# Mutating a nanobody against an Acidithiobacillus DUF192 protein

The starting design was a nanobody (VHH) modelled against a DUF192 domain-containing protein from Acidithiobacillus. Both chains are numbered sequentially, with no antibody numbering scheme.

Target: MSRPGSIWRGGQCLWPRARIADDALSRAWGLLGKHRLEPEQALWLTPCAGVHMWGMRFPLDLLWLDAHGRILALREGLQPWRWAWPGQEGVVATVEAAAGSIERLGLAPGQDLEWRDAMAADLPPLAV

Starting nanobody: EVQLVESGGGLVQAGGSLRLSCVASGIVSLKGLNAWYRQPPGNERDWVATIIGGNTNYADSVKGRFTVSRDNAKNTLYLQMNSLEPEDTATYYCWDKEDDIWGQGTLVTVSS

Predicted structure:
């Protein structure tokens, strides 16, 4: 299943209640659209380059990252039942965030994002 | 046609200041997410600063020294660069996310 943690830009925590999905079952789970995303939540999918919004009920903002966490491309407001591809080589991960997050956080290509695992004492329940 | 034109670059000694301007022309309006990037000689283009809706964000390497601002009436994006260091030497580019366009760049050289 996905693992809890946070996503940072330098010294700034952008999403304190993030999850990372790094196996096939975890990634498939994220595609089912079971959960609403709050502004402080995001899903980091790896490996992942294309996104299909099948089963999603909300628009999402998408970030496509290289192997070092650098934003290569963005998509705002991807609607349910649509596809998105980054159109660039080198993408190895996708971050899904609440629609509007790109504007709220001033996200742009070339920014570096870092995944940080939750500490063991801070692990939340698996349900979202 | 649709253009972004940077100006204000040049040669400056370490510790000095420069103000870069990026003027949009044609149908382009600098009203959404705008950013400054820089490309040091022989290196990749790096993000410097972003402005949207009055919010600004900076790369750690320039925070406290650089200030991005925008004058909507003049359709102009600015980058005030203070306390310049030799590592700030680069070609600086402005970017408009809405139209996904870049300027041609302005060279800043900081000598020690």
């Amino acid at each position: 299943m996905s693992r809890p943690g946070s996503i940072w830009r330098g010294g700034q925590c952008l999403w304190p209640r993030a999850r990372i999905a790094d196996d096939a079952l975890s990634r498939a789970w994220g595609l089912l659209g079971k959960h609403r995303l709050e502004p402080e939540q995001a899903l980091w999918l790896t490996p992942c380059a294309g996104v299909h919004m099948w089963g999603m009920r909300f628009p999402l903002d998408l970030l496509w990252l290289d192997a070092h966490g650098r934003i290569l491309a963005l998509r705002e407001g991807l609607q349910p039942w649509r596809w998105a591809w980054p159109g660039q080589e080198g993408v190895v991960a996708t971050v899904e965030a609440a629609a509007g997050s790109i504007e709220r956080l001033g996200l742009a290509p070339g920014q570096d994002l870092e995944w940080r695992d939750a500490m063991a004492a801070d692990l939340p329940p698996l349900a979202v | 046609e649709v253009q972004l034109v940077e100006s204000g670059g040049g040669l400056v000694q370490a510790g000095g200041s420069l103000r870069l301007s990026c003027v949009a022309s044609g149908i382009v309006s600098l009203k959404g997410l705008n950013a400054w990037y820089r490309q040091p000689p022989g290196n990749e283009r790096d993000w410097v600063a972003t402005i949207i809706g009055g919010n600004t964000n900076y790369a750690d390497s320039v925070k406290g020294r650089f200030t991005v601002s925008r004058d909507n009436a003049k359709n102009t994006l600015y980058l005030q660069m203070n306390s310049l260091e030799p590592e700030d030497t680069a070609t600086y580019y402005c970017w408009d996310k809405e139209d996904d366009i870049w300027g041609q760049g302005t060279l800043v050289t900081v000598s020690s």

The nanobody sat across a target helix and the following loop. Framework Tyr37 and CDR3 Trp95 packed on that loop's Pro109, Tyr37 also hydrogen bonding to its backbone, while Trp47 covered Gly110 and Gln111. In CDR2, Thr50, Ile52 and Asn57 met target Gly106, Glu103 and Arg9, respectively. CDR3 Lys97 formed a salt bridge with target Glu76, as did framework Glu44 and Asp46 with Arg70.

All structures and outcomes here were computed, and none was confirmed experimentally. Each mutant was built on and compared with the incumbent, the best design so far.

## 1. N57Q

With N57Q, the predicted verdict for binding was impairment. Asn57 had packed against and hydrogen bonded to target Arg9. Glutamine keeps the amide but adds a methylene, which may have fitted poorly here, though no reliable pose emerged to check.

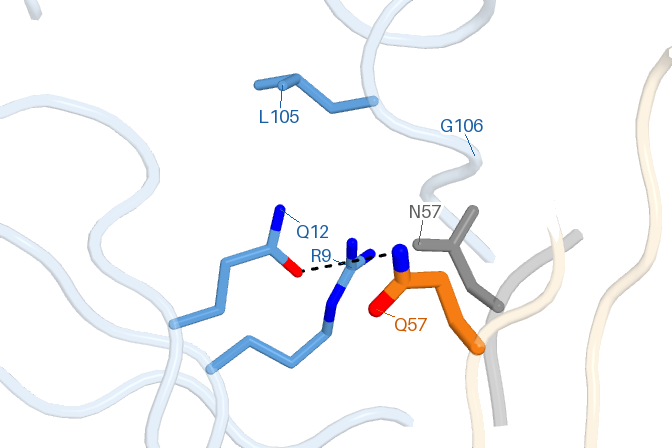
N57Q near target Arg9 and Leu105, with the old side chain gray, the new one orange and target residues blue. In every panel, a dashed line is a polar contact in that particular model; only those that persist from model to model count as bonds in the text.

## 2. T50F and N57H

Carrying T50F and N57H, the modelled complex appeared less stable than the incumbent. Rings replaced the small side chains facing target Gly106 and Arg9. Crowding was plausible, but the placement was uncertain and neither mutation could be blamed individually.

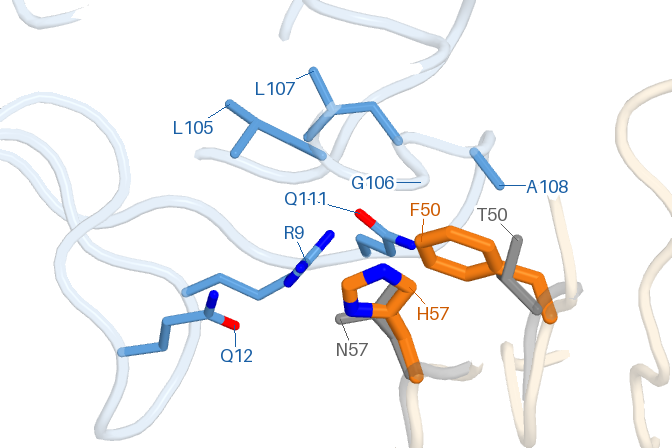
T50F and N57H laid onto the earlier pose, near target Arg9 and Gly106.

## 3. K97R

For K97R, predicted binding deteriorated. Lys97 had lain against target Leu74 while pairing with Glu76. Arginine preserves the charge, so its broader tip may have been the problem, although the mutant could not be positioned dependably.

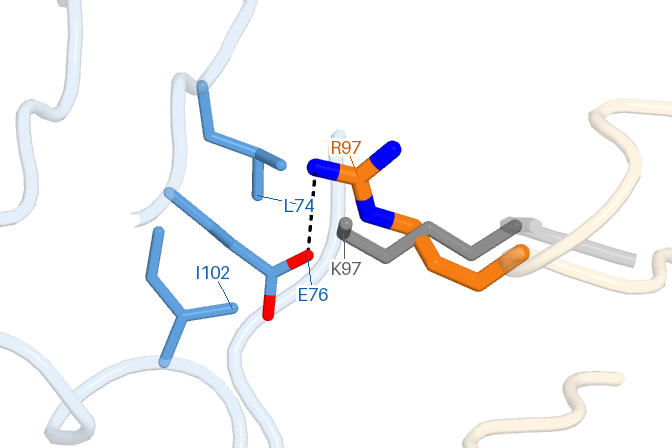
K97R beside target Leu74 and Glu76.

## 4. N57D

Introducing N57D decreased the predicted affinity. Aspartate might seem a natural partner for target Arg9, but it gives up asparagine's hydrogen bond donor. With the binding mode unresolved, the cause stayed open.

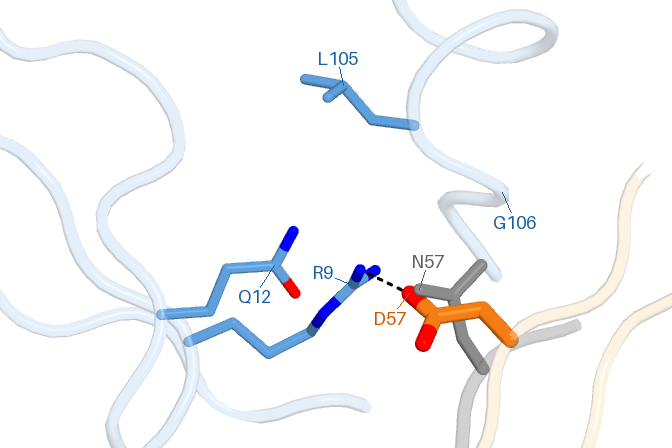
N57D near target Arg9 and Gln12.

## 5. L33K and I52R

With L33K and I52R, the forecast was weaker binding. CDR1 Leu33 had grazed target Ile102 and Leu107, and Ile52 had rested on Glu103. Long cations may have suited this partly hydrophobic patch poorly, but there was no trustworthy structure to consult.

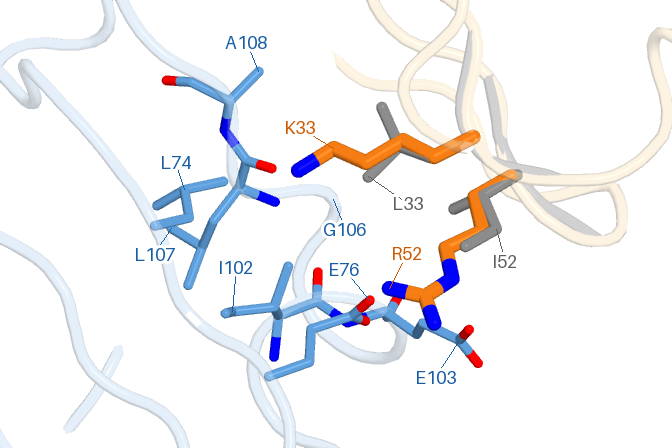
L33K and I52R laid onto the earlier pose, near target Ile102, Glu103 and Leu107.

## 6. L33I

Carrying L33I, the predicted complex looked less stable. Isoleucine moves the branch nearer the backbone, so shape may have mattered. Leu33's faint contacts hardly explained the loss, and the mutant's pose was doubtful.

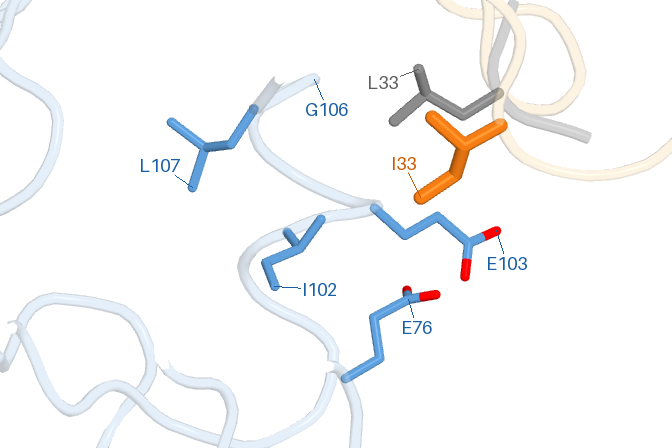
L33I near target Ile102 and Leu107.

## 7. I52T and G54I

For I52T with G54I, predicted binding improved. Thr52 kept the packing on target Glu103 and added a hydrogen bond to its backbone, presumably through the hydroxyl. Position 54 made no consistent contact before or after. That pointed to Thr52, though the pair was not separated. Both mutations were carried forward.

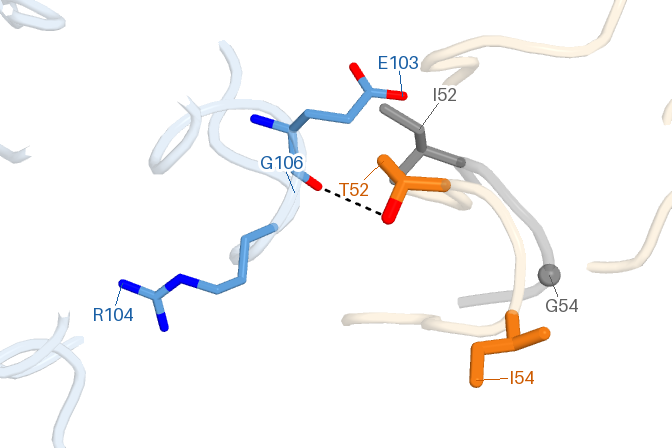
I52T and G54I near target Glu103 and Arg104.

## 8. N57Q

Introducing N57Q into the new incumbent sharply decreased the predicted affinity. Asn57 now hydrogen bonded to the backbone of target Leu105 as well as to Arg9. A longer side chain may have upset that arrangement, but the model offered no convincing pose.

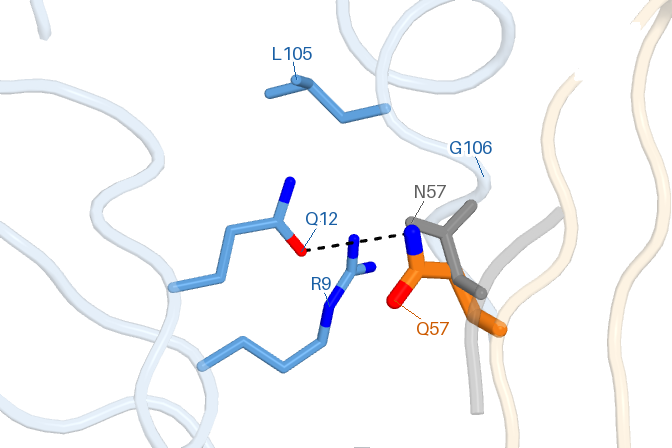
N57Q near target Arg9, Leu105 and Gly106.

## 9. L33V and T52I

With L33V and T52I, the computed verdict was severe impairment. Valine shortened a side chain that now packed on target Gly106, and isoleucine removed the hydroxyl by Glu103. Either could have hurt, and the mutant's placement was unreliable.

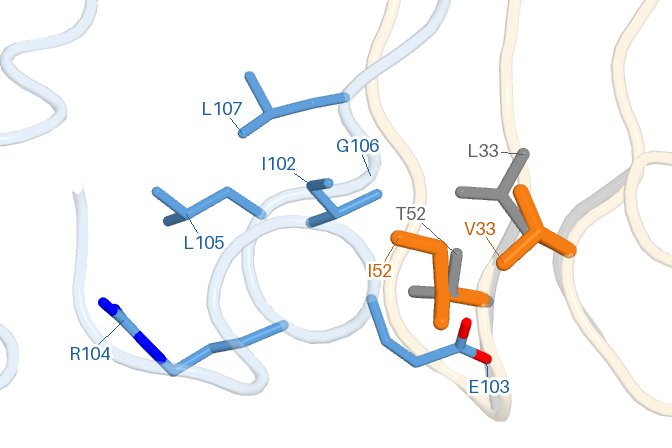
L33V and T52I laid onto the earlier pose, near target Glu103 and Gly106.

## 10. T50N and T52Y

Carrying T50N and T52Y, the modelled complex appeared less stable. Asn50 kept Thr50's hydrogen bond to the target Gly106 backbone and reached Gln111, but lost its packing. Tyr52 hydrogen bonded to Glu76 and packed on Ile102 and Glu103, giving up the backbone bond. Binder Leu33 and Trp47 also came off Gly106 and Arg9, respectively. The new contacts apparently did not repay the losses.

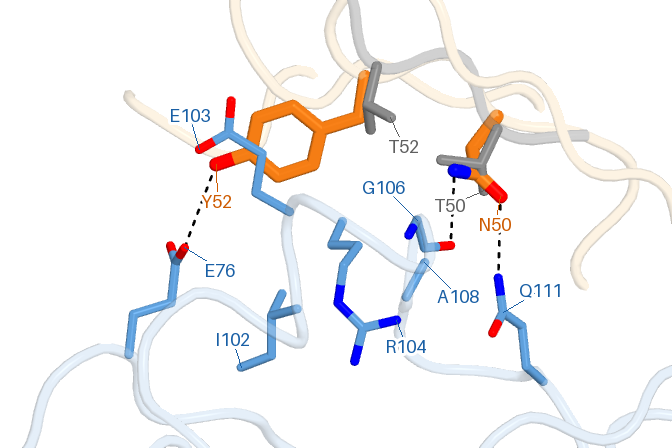
T52Y and T50N among target Glu76, Glu103, Gly106 and Gln111.

## 11. K31I and T52S

For K31I with T52S, predicted binding held about steady, and the incumbent stayed. Ser52 reproduced threonine's packing and backbone hydrogen bond at target Glu103, suggesting that the hydroxyl mattered more than the methyl. CDR1 position 31 had no lasting contact either way.

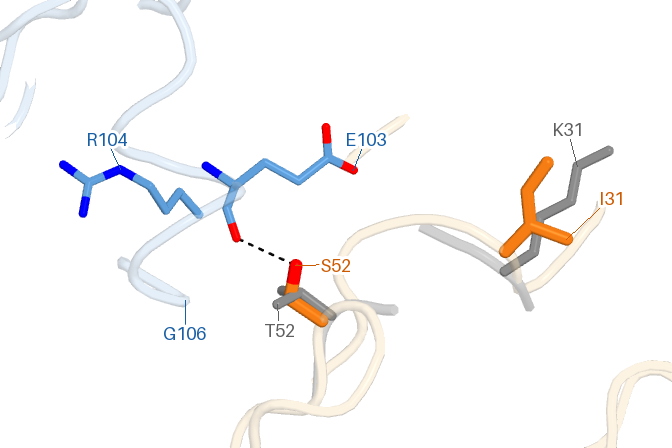
T52S and K31I, with target Glu103, Arg104 and Gly106.

## 12. T52G and D99A

Introducing T52G and D99A lowered the expected affinity. Gly52 lost the hydrogen bond and only brushed target Glu103, although binder Leu33 now packed there. CDR3 position 99 never engaged the target steadily, making the missing hydroxyl the likelier cause.

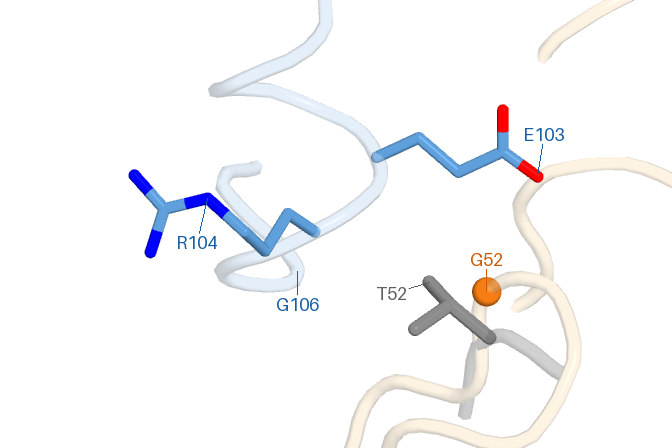
T52G beside target Glu103.

## 13. L33G and T52N

With L33G and T52N, the prediction was impaired binding. Gly33 no longer packed on target Gly106, and Asn52 touched Glu103 without the backbone bond. Binder Glu44 gained a salt bridge to Arg70 and Asp60 a hydrogen bond to the Gly11 backbone, seemingly too little compensation.

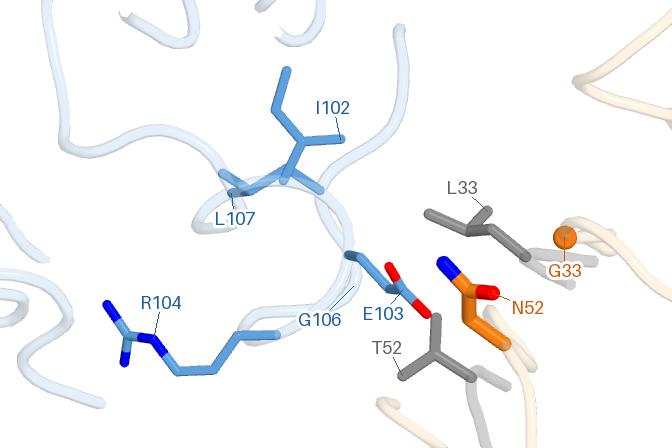
T52N and L33G near target Glu103 and Gly106.

## 14. G53R

Carrying G53R, the predicted complex appeared more stable than the incumbent. Gly53 had made no steady contact, whereas Arg53 formed a salt bridge with target Glu103, probably the main benefit. Binder Ile54 also settled on Arg104 and Asp60 bonded to the Gly11 backbone, while Trp47 left Gly110. This mutant became the incumbent.

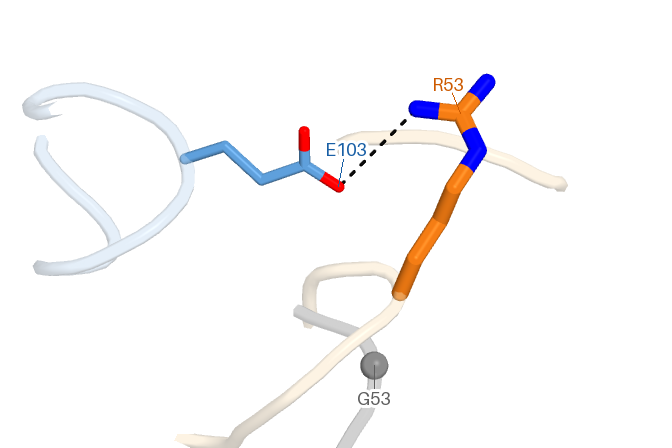
G53R beside target Glu103.

## 15. L33M and N55K

For L33M with N55K, predicted binding deteriorated badly. Met33 packed more fully than leucine, against target Ile102, Gly106 and Leu107, and binder Trp47 regained Gly110. However, Lys55 traded asparagine's hydrogen bond to the Arg104 backbone for packing on Leu105, and binder Thr50 and Asp60 lost their bonds to the target backbone. A positive charge near Arg104 may have been unwelcome, but neither mutation was tested alone.

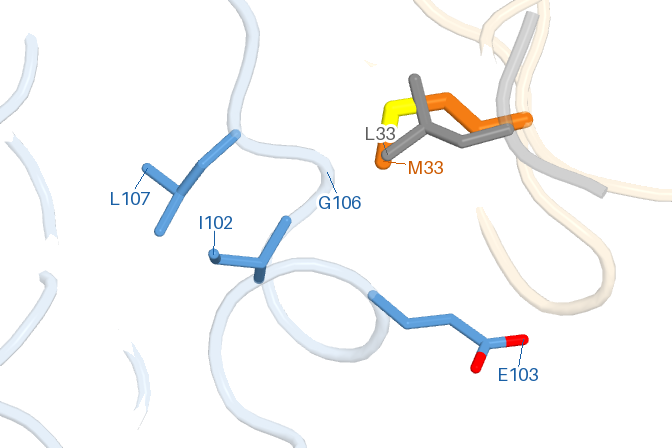
L33M against target Ile102, Gly106 and Leu107.

## 16. R53Y

Introducing R53Y decreased the computed affinity. Neutral Tyr53 merely skimmed target Glu103 and could not replace the salt bridge, supporting charge rather than bulk as arginine's contribution.

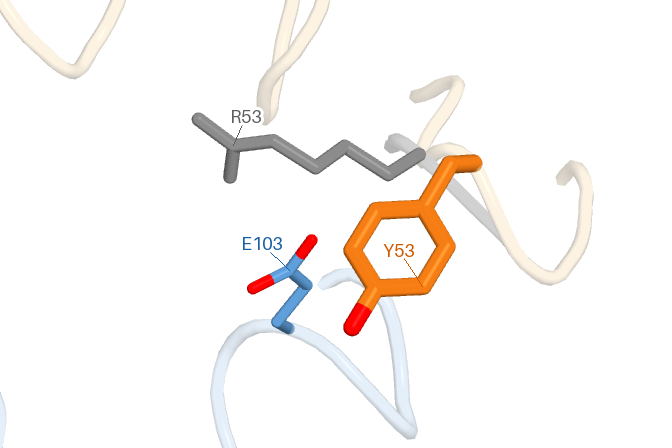
R53Y beside target Glu103.

## 17. N55T and N57Q

With N55T and N57Q, the predicted verdict was improvement, and both were kept. Thr55 exchanged the hydrogen bond to the target Arg104 backbone for packing on Leu105. Gln57 held on to Arg9 and packed on Gly106, but dropped the Leu105 backbone bond. Binder Ile54 gained Glu103, Trp47 shifted from Arg9 to Gly110, and Thr50 and Asp60 lost their backbone bonds.

Those bonds had also vanished in mutant 15, so their loss alone could not explain either result. N57Q had twice fared worse by itself, suggesting that it depended on its neighbours, perhaps Thr55 or Arg53.

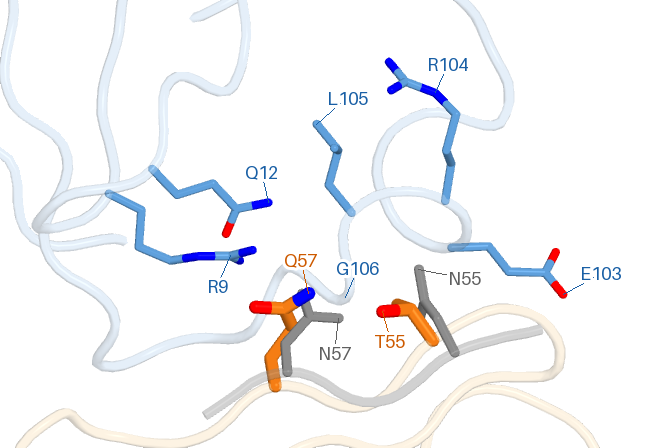
N57Q and N55T near target Arg9, Leu105 and Gly106.

## What this target wants

The best design was mutant 17, carrying I52T, G53R, G54I, N55T and N57Q, all in CDR2. It was predicted to bind far better than the start, with moderate confidence in the interface.

Final nanobody: EVQLVESGGGLVQAGGSLRLSCVASGIVSLKGLNAWYRQPPGNERDWVATITRITTQYADSVKGRFTVSRDNAKNTLYLQMNSLEPEDTATYYCWDKEDDIWGQGTLVTVSS

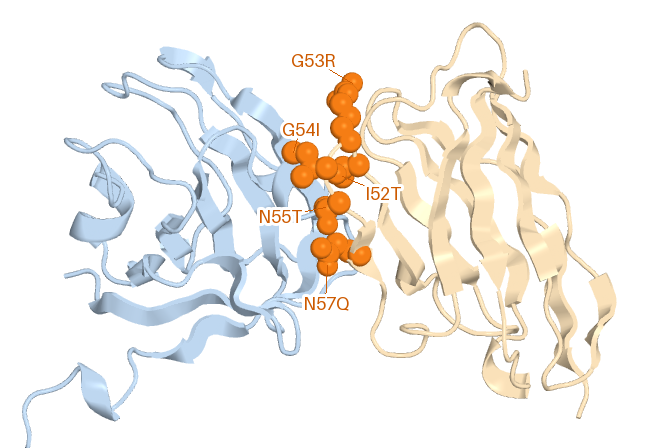
The final complex, with the target pale blue, the binder pale orange and mutated side chains as orange spheres.

The predictions favored a CDR2 fitted closely to the target helix: a small hydroxyl side chain at binder position 52 for the Glu103 backbone, and arginine at 53 for its carboxylate. Ile54 and Thr55 supplied packing along Glu103 to Leu105, with an amide at 57 facing Arg9. Glutamine there was favored only alongside Thr55 in the later background.

The predictions also favored keeping binder Leu33, Thr50 against target Gly106, and Lys97 against Leu74 and Glu76. The aromatics Tyr37, Trp47 and Trp95 covered the Pro109 loop but were never varied. Things to avoid were tyrosine at 53, arginine at 97, aspartate at 57 and, judging from paired mutations, rings at 50 or 57, lysine at 55, or losing the small hydroxyl side chain at 52.